Student: The target is ribosomal RNA small subunit methyltransferase G from Bacilli: MIPNETIKLLDIGAGAGFPSLPMKILYPQLDVTIIDSLNKRINFLQLLAQELDLEGVNFYHGRAEDFAQDKNFRAQYDFVTARAVARMQILSELTIPYLKVGGKLLALKASNAPEELLEAKNALNLLFSKVEDNLSYTLPNGDPRYITVVEKKKETPNKFPRKAGMPNKRPL

The starting design is a 63-residue minibinder: MNESELNPEQRREVFGQAMKHLLKLMAGYSPNIRKELRKLVEEMLKSDDPTVRKWAEQWMKVL

Computed backbone of the complex, before any changes:
């Protein structure tokens, strides 16, 4: 097997750039792509990356559903990260199509993560993906937080993601 | 209590714990990633910033 020389990470709906930008700082060889539907957020993150002198971070303004049907993005990533984007049922359709087979979604979740996983069972099955782990840590006030790890087991059917807006309107 | 209700010190602690788990997952992906993460985190141990040093100490435990 020819080794993959570059690890590719996509951050969907990056917010304040967490966790993608800290991961890039700590592993400068990481190829980071950030997609967000809010142009002001993309502009902020571009300025932040410039101030931090980060290279190899690529920013795209648009809907996750649209880019996931573009061959330049679909099935190209080793990791997809997401925080505060959507409940897992919806999030799965927005993110899994970007992964290589064997790649992993790293979803940062609050206390409702176990409930969201139950809701997402059908969606994860349709997307040929499986929960690998639901890693927990505790806030100082005792509240649990999770990183839900989902592995893509097979190529995502071409019909997913459905067109922009449909995942939120009619979750799988 | 969610992250928006935490004071800055608590937010730094949450960041450290969350990043610890994320780095562990990345390090598990390949020995090369683990090696490169260790190198940078070792440099963070030398930082003049005590918060950065505290994070580095936590993270080295899983790298």
């Amino acid at each position: 097997m020819i080794p993959n020389e570059t690890i590719k990470l996509l951050d969907i709906g990056a917010g304040a750039g967490f966790p993608s930008l800290p991961m890039k700082i700590l592993y400068p060889q990481l190829d980071v792509t950030i997609i967000d539907s809010l142009n002001k957020r993309i502009n902020f993150l571009q300025l932040l990356a410039q101030e931090l002198d980060l290279e190899g971070v690529n920013f795209y303004h648009g809907r996750a559903e649209d880019f996931a049907q573009d061959k330049n993005f679909r099935a190209q990533y080793d990791f997809v990260t997401a925080r505060a984007v959507a409940r897992m049922q919806i999030l799965s359709e927005l993110t899994i199509p970007y992964l290589k087979v064997g790649g992993k979604l790293l979803a940062l979740k609050a206390s409702n993560a176990p409930e969201e996983l139950l809701e997402a069972k059908n969606a994860l099955n349709l997307l040929f993906s499986k929960v690998e782990d639901n890693l927990s840590y505790t806030l100082p006030n005792g509240d649990p937080r999770y990183i839900t790890v989902v592995e893509k087991k097979k190529e995502t059917p071409n019909k997913f993601p459905r067109k922009a807006g449909m995942p939120n309107k009619r979750p799988l | 209590m969610n992250e928006s209700e935490l004071n800055p010190e608590q937010r730094r602690e949450v960041f450290g714990q969350a990043m610890k788990h994320l780095l562990k997952l990345m390090a598990g992906y390949s020995p090369n990633i683990r090696k490169e993460l260790r190198k940078l985190v070792e440099e963070m141990l030398k930082s003049d910033d005590p918060t950065v040093r505290k994070w580095a100490e936590q993270w080295m435990k899983v790298l």

Where do they meet?

Tutor: The site is largely hydrophobic. Binder helix 1 lies across target F18 in a loop, P19, P22 and M23 in a helix, and L106, Y137, L139 and I147 in strands. Helix 2 covers target L26 and Y27, and helix 3 also reaches L26. Every structure and every effect on binding here is a computed prediction, with nothing measured.

Student: The first candidate is L37R, replacing a helix 2 leucine that rests against target L26 and Y27. True or false: it would outperform the starting design, our incumbent.

Tutor: False, it is predicted to underperform. The model finds no reliable placement for it, probably because charged arginine suits that nonpolar patch poorly. The binder keeps L37.

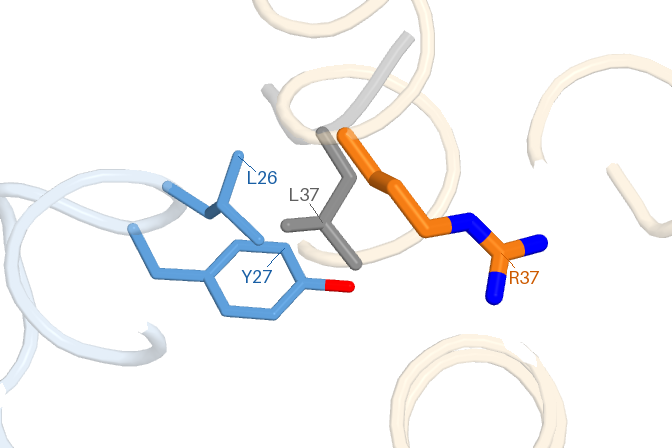
Binder mutation L37R beside target L26 and Y27, with the old side chain gray, the new one orange and target residues blue. Each close-up shows one of several predicted models, with close polar atoms joined by dashes; the description keeps to bonds found in a majority of the models.

Student: L23V shortens a helix 1 residue that also touches target L26. Is it worse at binding than the incumbent?

Tutor: No, it is predicted to be far better, and becomes the incumbent. Valine only grazes target L26. Binder M19 loses target M23, but binder L6 gains target P140, binder V14 gains target Y137, and binder H21 hydrogen-bonds to the target's S136 backbone. The smaller side chain may let helix 1 settle better.

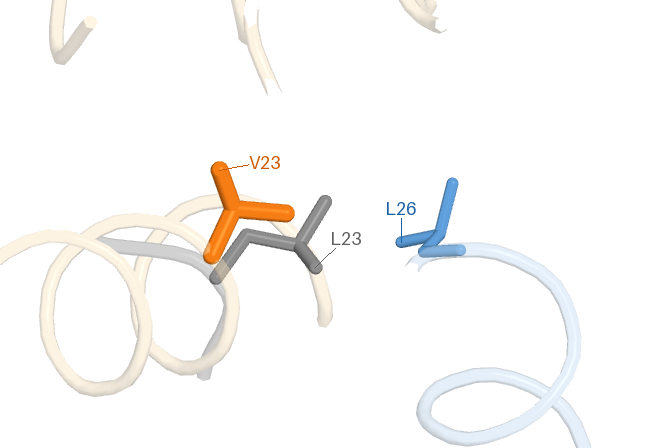
L23V beside target L26.

Student: L6F changes the loop residue on target P140, and W59R the helix 3 residue on target L26. Would this candidate outcompete the incumbent?

Tutor: No, it is expected to lose badly, and its position is uncertain. Arginine may strip hydrophobic cover from target L26, or phenylalanine may crowd the loop; the effects cannot be separated.

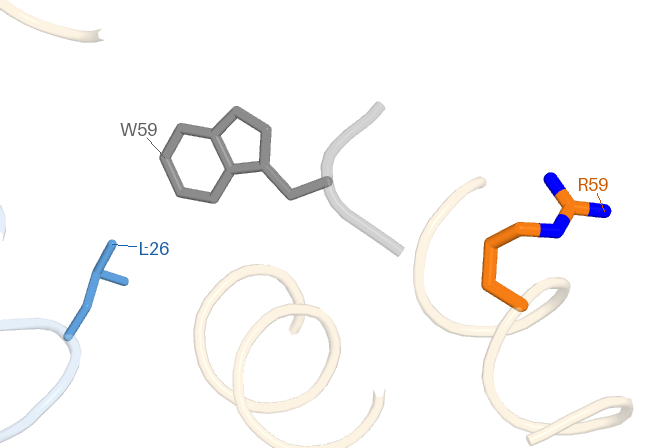
W59R near target L26, with the variant laid onto the earlier design's pose.

Student: In helix 1, H21 touches target L135 and I147 besides bonding to S136. True or false: H21L would outperform the incumbent.

Tutor: False, predicted binding is far worse. No dependable arrangement emerges. Leucine is hydrophobic enough for these neighbors, so the site may need histidine's particular shape and polarity.

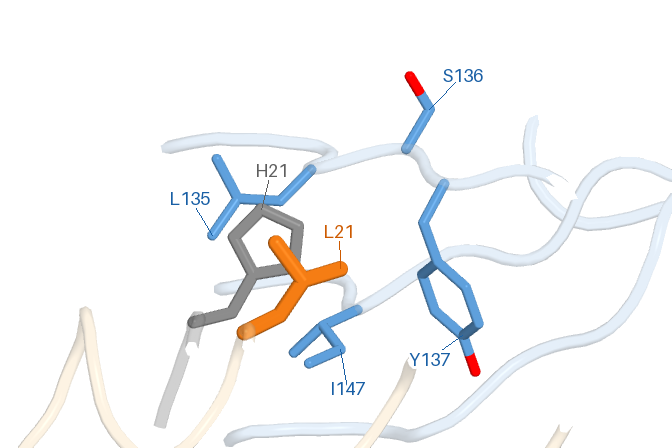
H21L among target L135, S136, Y137 and I147.

Student: M1D alters the binder's first residue, which brushes target L139 and R145, while L22M alters a helix 1 contact with target P19, M23 and I147. Is this pair worse?

Tutor: Yes, much worse in the prediction. Aspartate finds no lasting partner, and binder L6 loses target P140. The new methionine keeps leucine's contacts and adds target L106, so extra contacts do not guarantee improvement. Either mutation could be responsible.

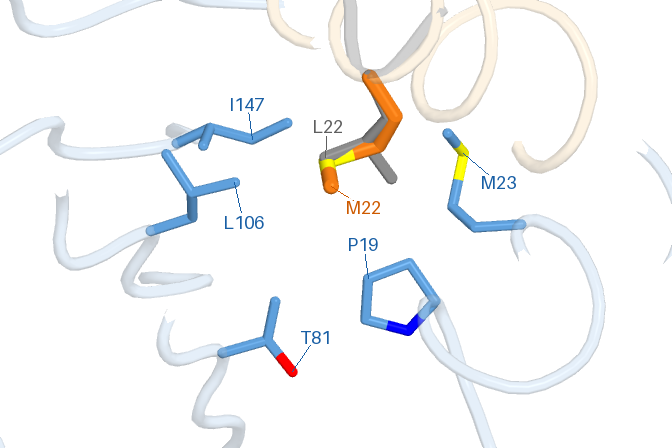
L22M among target P19, M23, T81, L106 and I147.

Student: Would H21P, replacing the histidine on target L135, S136 and I147, outcompete the incumbent?

Tutor: No, it is predicted to lose. Proline still touches target L135 and I147 but lacks the hydrogen bond, and binder V14 moves from target Y137 to P140. Proline may also distort helix 1.

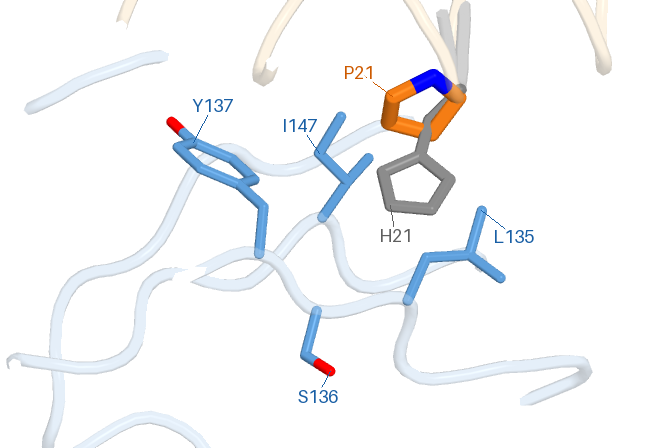
H21P beside target L135, S136, Y137 and I147.

Student: In helix 1, F15 lies against target F18 and P22, and binder Q17 against target Y137. True or false: F15I with Q17L would outperform the incumbent.

Tutor: False, the pair is computed to fall far behind. The binder shifts, and although leucine retains target Y137, isoleucine has no consistent contact. Losing the aromatic ring is a plausible cause, though that change is not isolated.

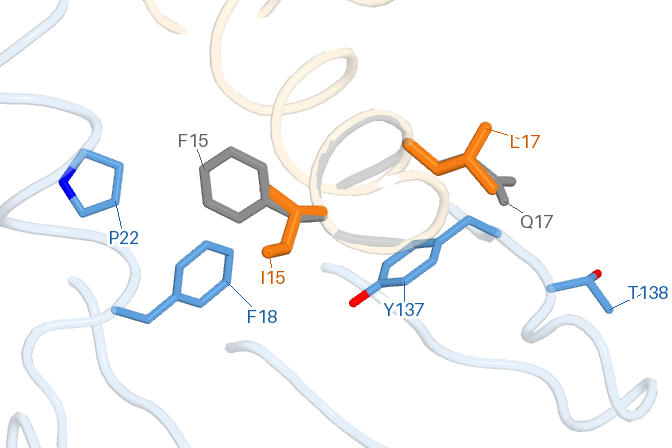
F15I and Q17L with target F18, P22, Y137 and T138.

Student: L22F changes the residue on target P19, M23 and I147. With it, Y29F changes a helix 1 tyrosine that touches target I7, D78 and F79 and hydrogen-bonds to D78. Is this candidate worse?

Tutor: No, predicted binding is better, and both mutations join L23V in the incumbent. Binder F22 keeps its neighbors and adds target F18, L106 and L108, while binder A18 also gains target F18. Binder F29 keeps its packing without the hydrogen bond. The ring at 22 may fill a hydrophobic hollow more fully, but the credit belongs to the pair.

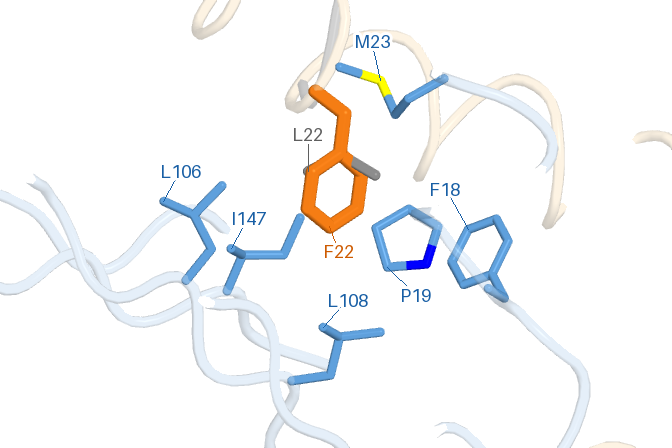
L22F among target F18, P19, M23, L106, L108 and I147.

Student: Q10W and M19W enlarge helix 1 residues, the former on target P140, the latter on target F18, P22 and M23. Would they outcompete the incumbent?

Tutor: No, they are expected to lose by a wide margin. The binder cannot be placed with confidence, suggesting that one or both tryptophans are too bulky.

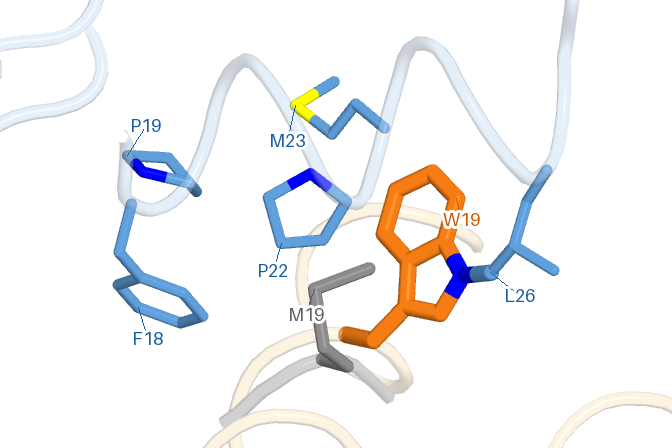
M19W near target F18, P19, P22, M23 and L26.

Student: Binder M1 now rests on target L139 and N141, with backbone hydrogen bonds to target D143 and R145. True or false: M1N would outperform the incumbent.

Tutor: False, it is predicted to do far worse. Asparagine touches and hydrogen-bonds to target D143 but gives up the other partners. Methionine's long nonpolar side chain probably helps anchor this end of the binder.

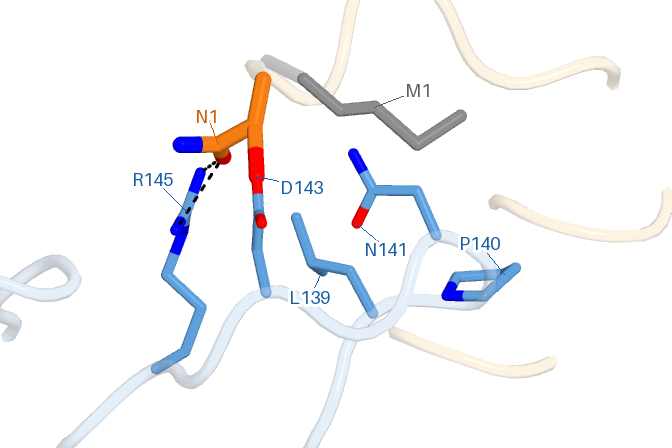
M1N beside target L139, P140, N141, D143 and R145.

Student: H21Y puts a larger ring in place of the histidine on target L135, S136 and I147. Is it worse than the incumbent?

Tutor: Yes, modelled binding is far worse. Tyrosine keeps the bond to the target's S136 backbone and reaches Y137, so that bond alone is insufficient. Its bulk may disturb other contacts: binder V14 loses target Y137, binder L25 loses target L135, and binder M1 loses its bond to target R145.

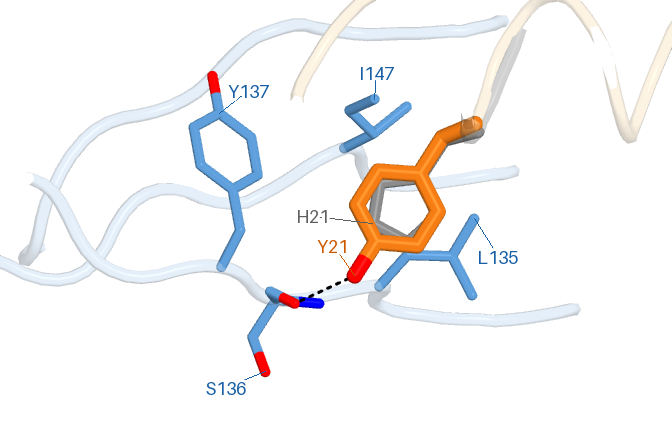
H21Y among target L135, S136, Y137 and I147.

Student: F22Y adds a hydroxyl to the ring among target F18, P19, M23, L106, L108 and I147, and L40K changes a helix 2 contact with target L26. Would this candidate outcompete the incumbent?

Tutor: Yes, it is predicted to win by a large margin, and both mutations carry forward. Tyrosine keeps those neighbors except target L108, lysine still lies against target L26, and binder M26 loses target Y27. These contacts do not explain the gain, and neither mutation can be credited alone.

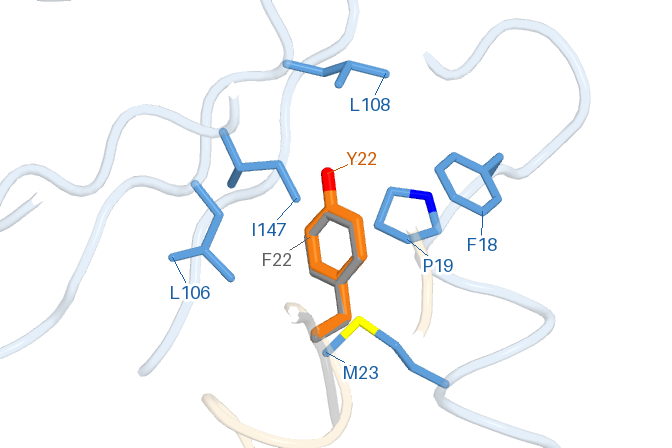
F22Y among target F18, P19, M23, L106, L108 and I147.

Student: M1G removes the side chain on target L139 and N141. True or false: it would outperform the incumbent.

Tutor: False, it is expected to underperform severely, with no trustworthy placement. Glycine offers no side-chain packing and adds flexibility, which fits the idea of methionine as an anchor.

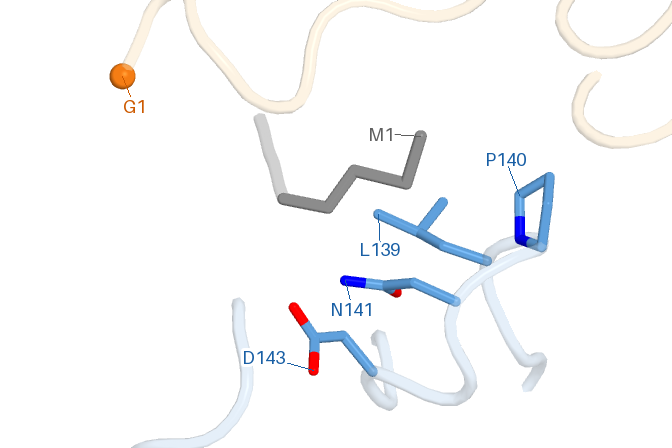
M1G near target L139, P140, N141 and D143, with the variant laid onto the earlier design's pose.

Student: A18V enlarges a helix 1 residue against target F18 and Y137, while I33L reshapes a helix 2 residue against target E5, I7 and Y27. Is this pair worse?

Tutor: Yes, it is predicted to be worse. Valine keeps alanine's partners, and leucine loses target E5. Binder Y22 leaves target F18, though it gains hydrogen bonds to target T81 and the L106 backbone. Valine may be nudging that ring aside, but I33L could matter too.

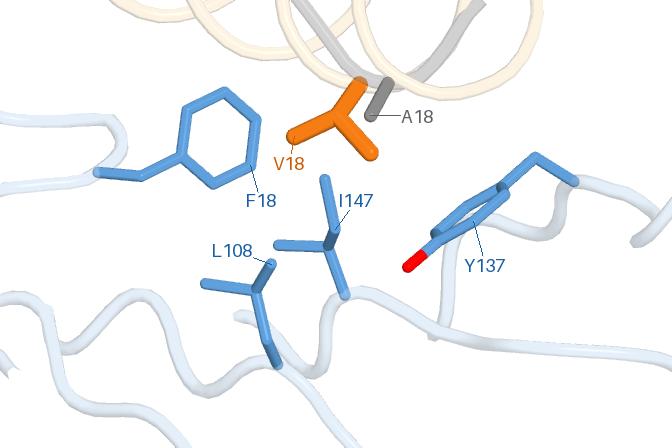
A18V beside target F18, L108, Y137 and I147.

Student: M19V shortens the residue on target P22 and M23, and N32L changes a helix 2 residue that skims target P3 and E5. Would they outcompete the incumbent?

Tutor: No, the prediction has them losing. Valine touches target F18 instead, and leucine only brushes target E5 and Y27. Binder M1 also loses target N141 and its backbone hydrogen bonds. Reduced reach at 19 may contribute.

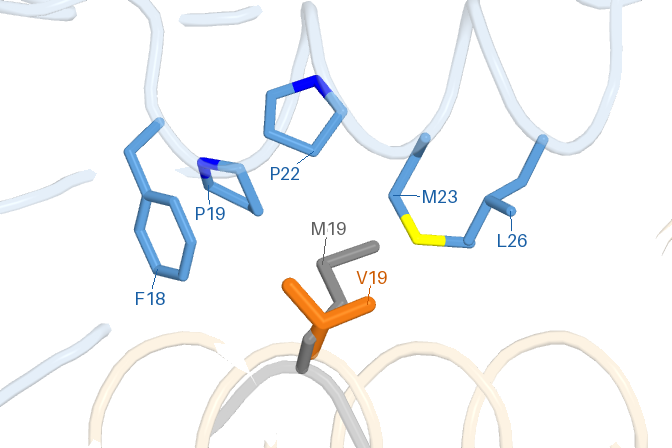
M19V near target F18, P19, P22, M23 and L26.

Student: E3Q neutralizes a loop residue that forms a salt bridge with target R83, and comes with A18V, facing target F18 and Y137. True or false: this candidate would outperform the incumbent.

Tutor: False, computed binding is far worse. Glutamine has no stable partner, valine keeps its neighbors, and binder M1 loses target L139, N141 and D143. Losing the salt bridge may loosen the binder's opening loop, although A18V may share the blame.

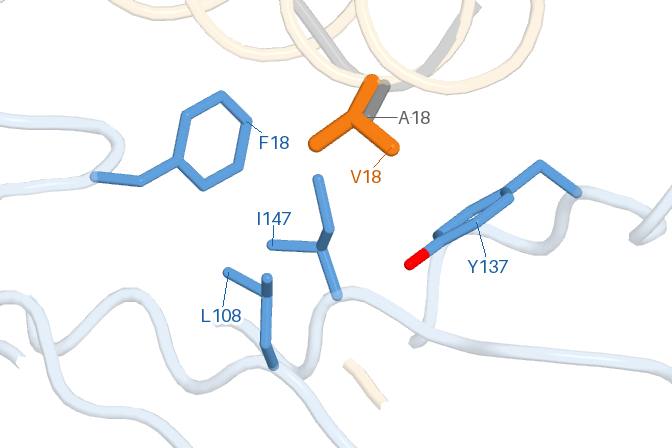
A18V with target F18, L108, Y137 and I147.

Student: V14I and M26I alter helix 1, where the valine touches target L139 and P140 and the methionine touches target M23. Is this candidate worse?

Tutor: Yes, far worse by prediction. The binder moves: its I14 meets target F44, its I26 has no persistent contact, and the salt bridge to target R83 disappears. Both changes preserve hydrophobic character, so shape is the likelier problem.

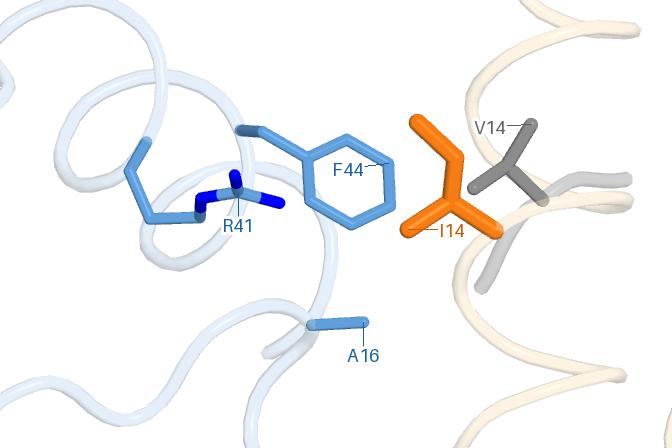
V14I near target A16, R41 and F44, with the old binder laid onto the new pose.

Student: Y22I replaces the ring among target F18, P19, M23, L106 and I147. Would it outcompete the incumbent?

Tutor: No, it is expected to lose heavily. Isoleucine keeps target P19, M23 and I147 but misses F18 and L106, and binder H21 stops packing against target S136. A short, branched side chain apparently leaves this hollow underfilled.

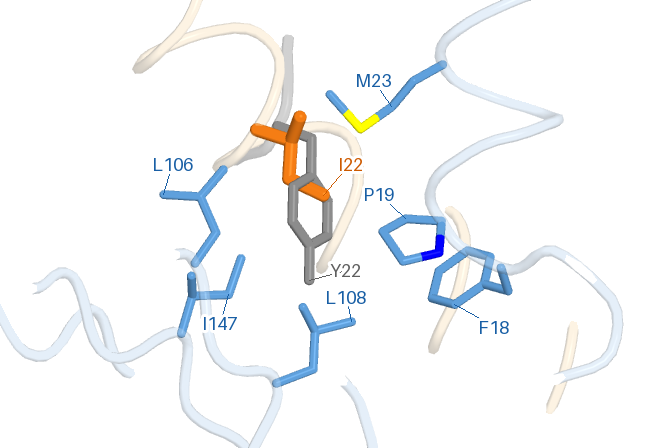
Y22I among target F18, P19, M23, L106, L108 and I147.

Student: Which design comes out best overall?

Tutor: The one carrying L22Y, L23V, Y29F and L40K. It is predicted to bind far better than the start, with a confidently modelled interface. Its sequence is: MNESELNPEQRREVFGQAMKHYVKLMAGFSPNIRKELRKKVEEMLKSDDPTVRKWAEQWMKVL

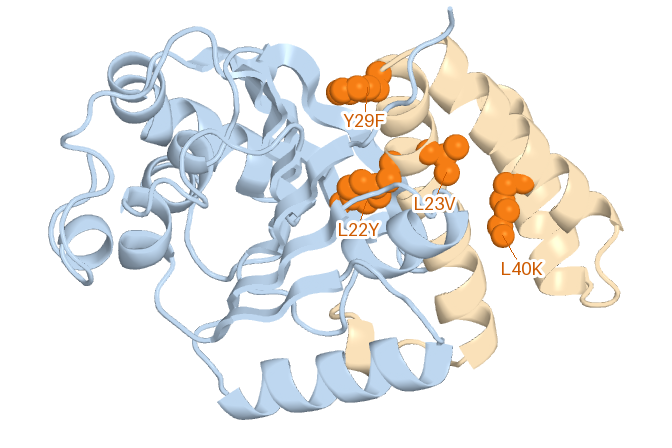
The whole final complex, with the target pale blue, the binder pale orange and side chains that differ from the start as orange spheres.

Student: What does this target want from a binder?

Tutor: The predictions favor a closely fitted, mostly hydrophobic helix 1. They prefer an aromatic ring at binder position 22, reaching between the target's helix and strands, and a compact valine at 23. Histidine at 21, bonded to the target's S136 backbone, beats leucine, proline and tyrosine. Methionine at 1, against target L139 and N141, beats asparagine and glycine, and leucine at 37 suits target L26 better than arginine does.

Paired mutations give less certain support for keeping binder E3 opposite target R83, along with binder V14, F15, A18, M19, M26, I33 and W59. Phenylalanine at 29 and lysine at 40 are accommodated, though their separate contributions are unknown.

The predictions argue against removing the ring at 22, trimming the methionine at 1 or placing arginine at 37, and more tentatively against added bulk at 10, 18 or 19. They favor side chains sized to each spot, since a new contact or hydrogen bond often comes with losses elsewhere.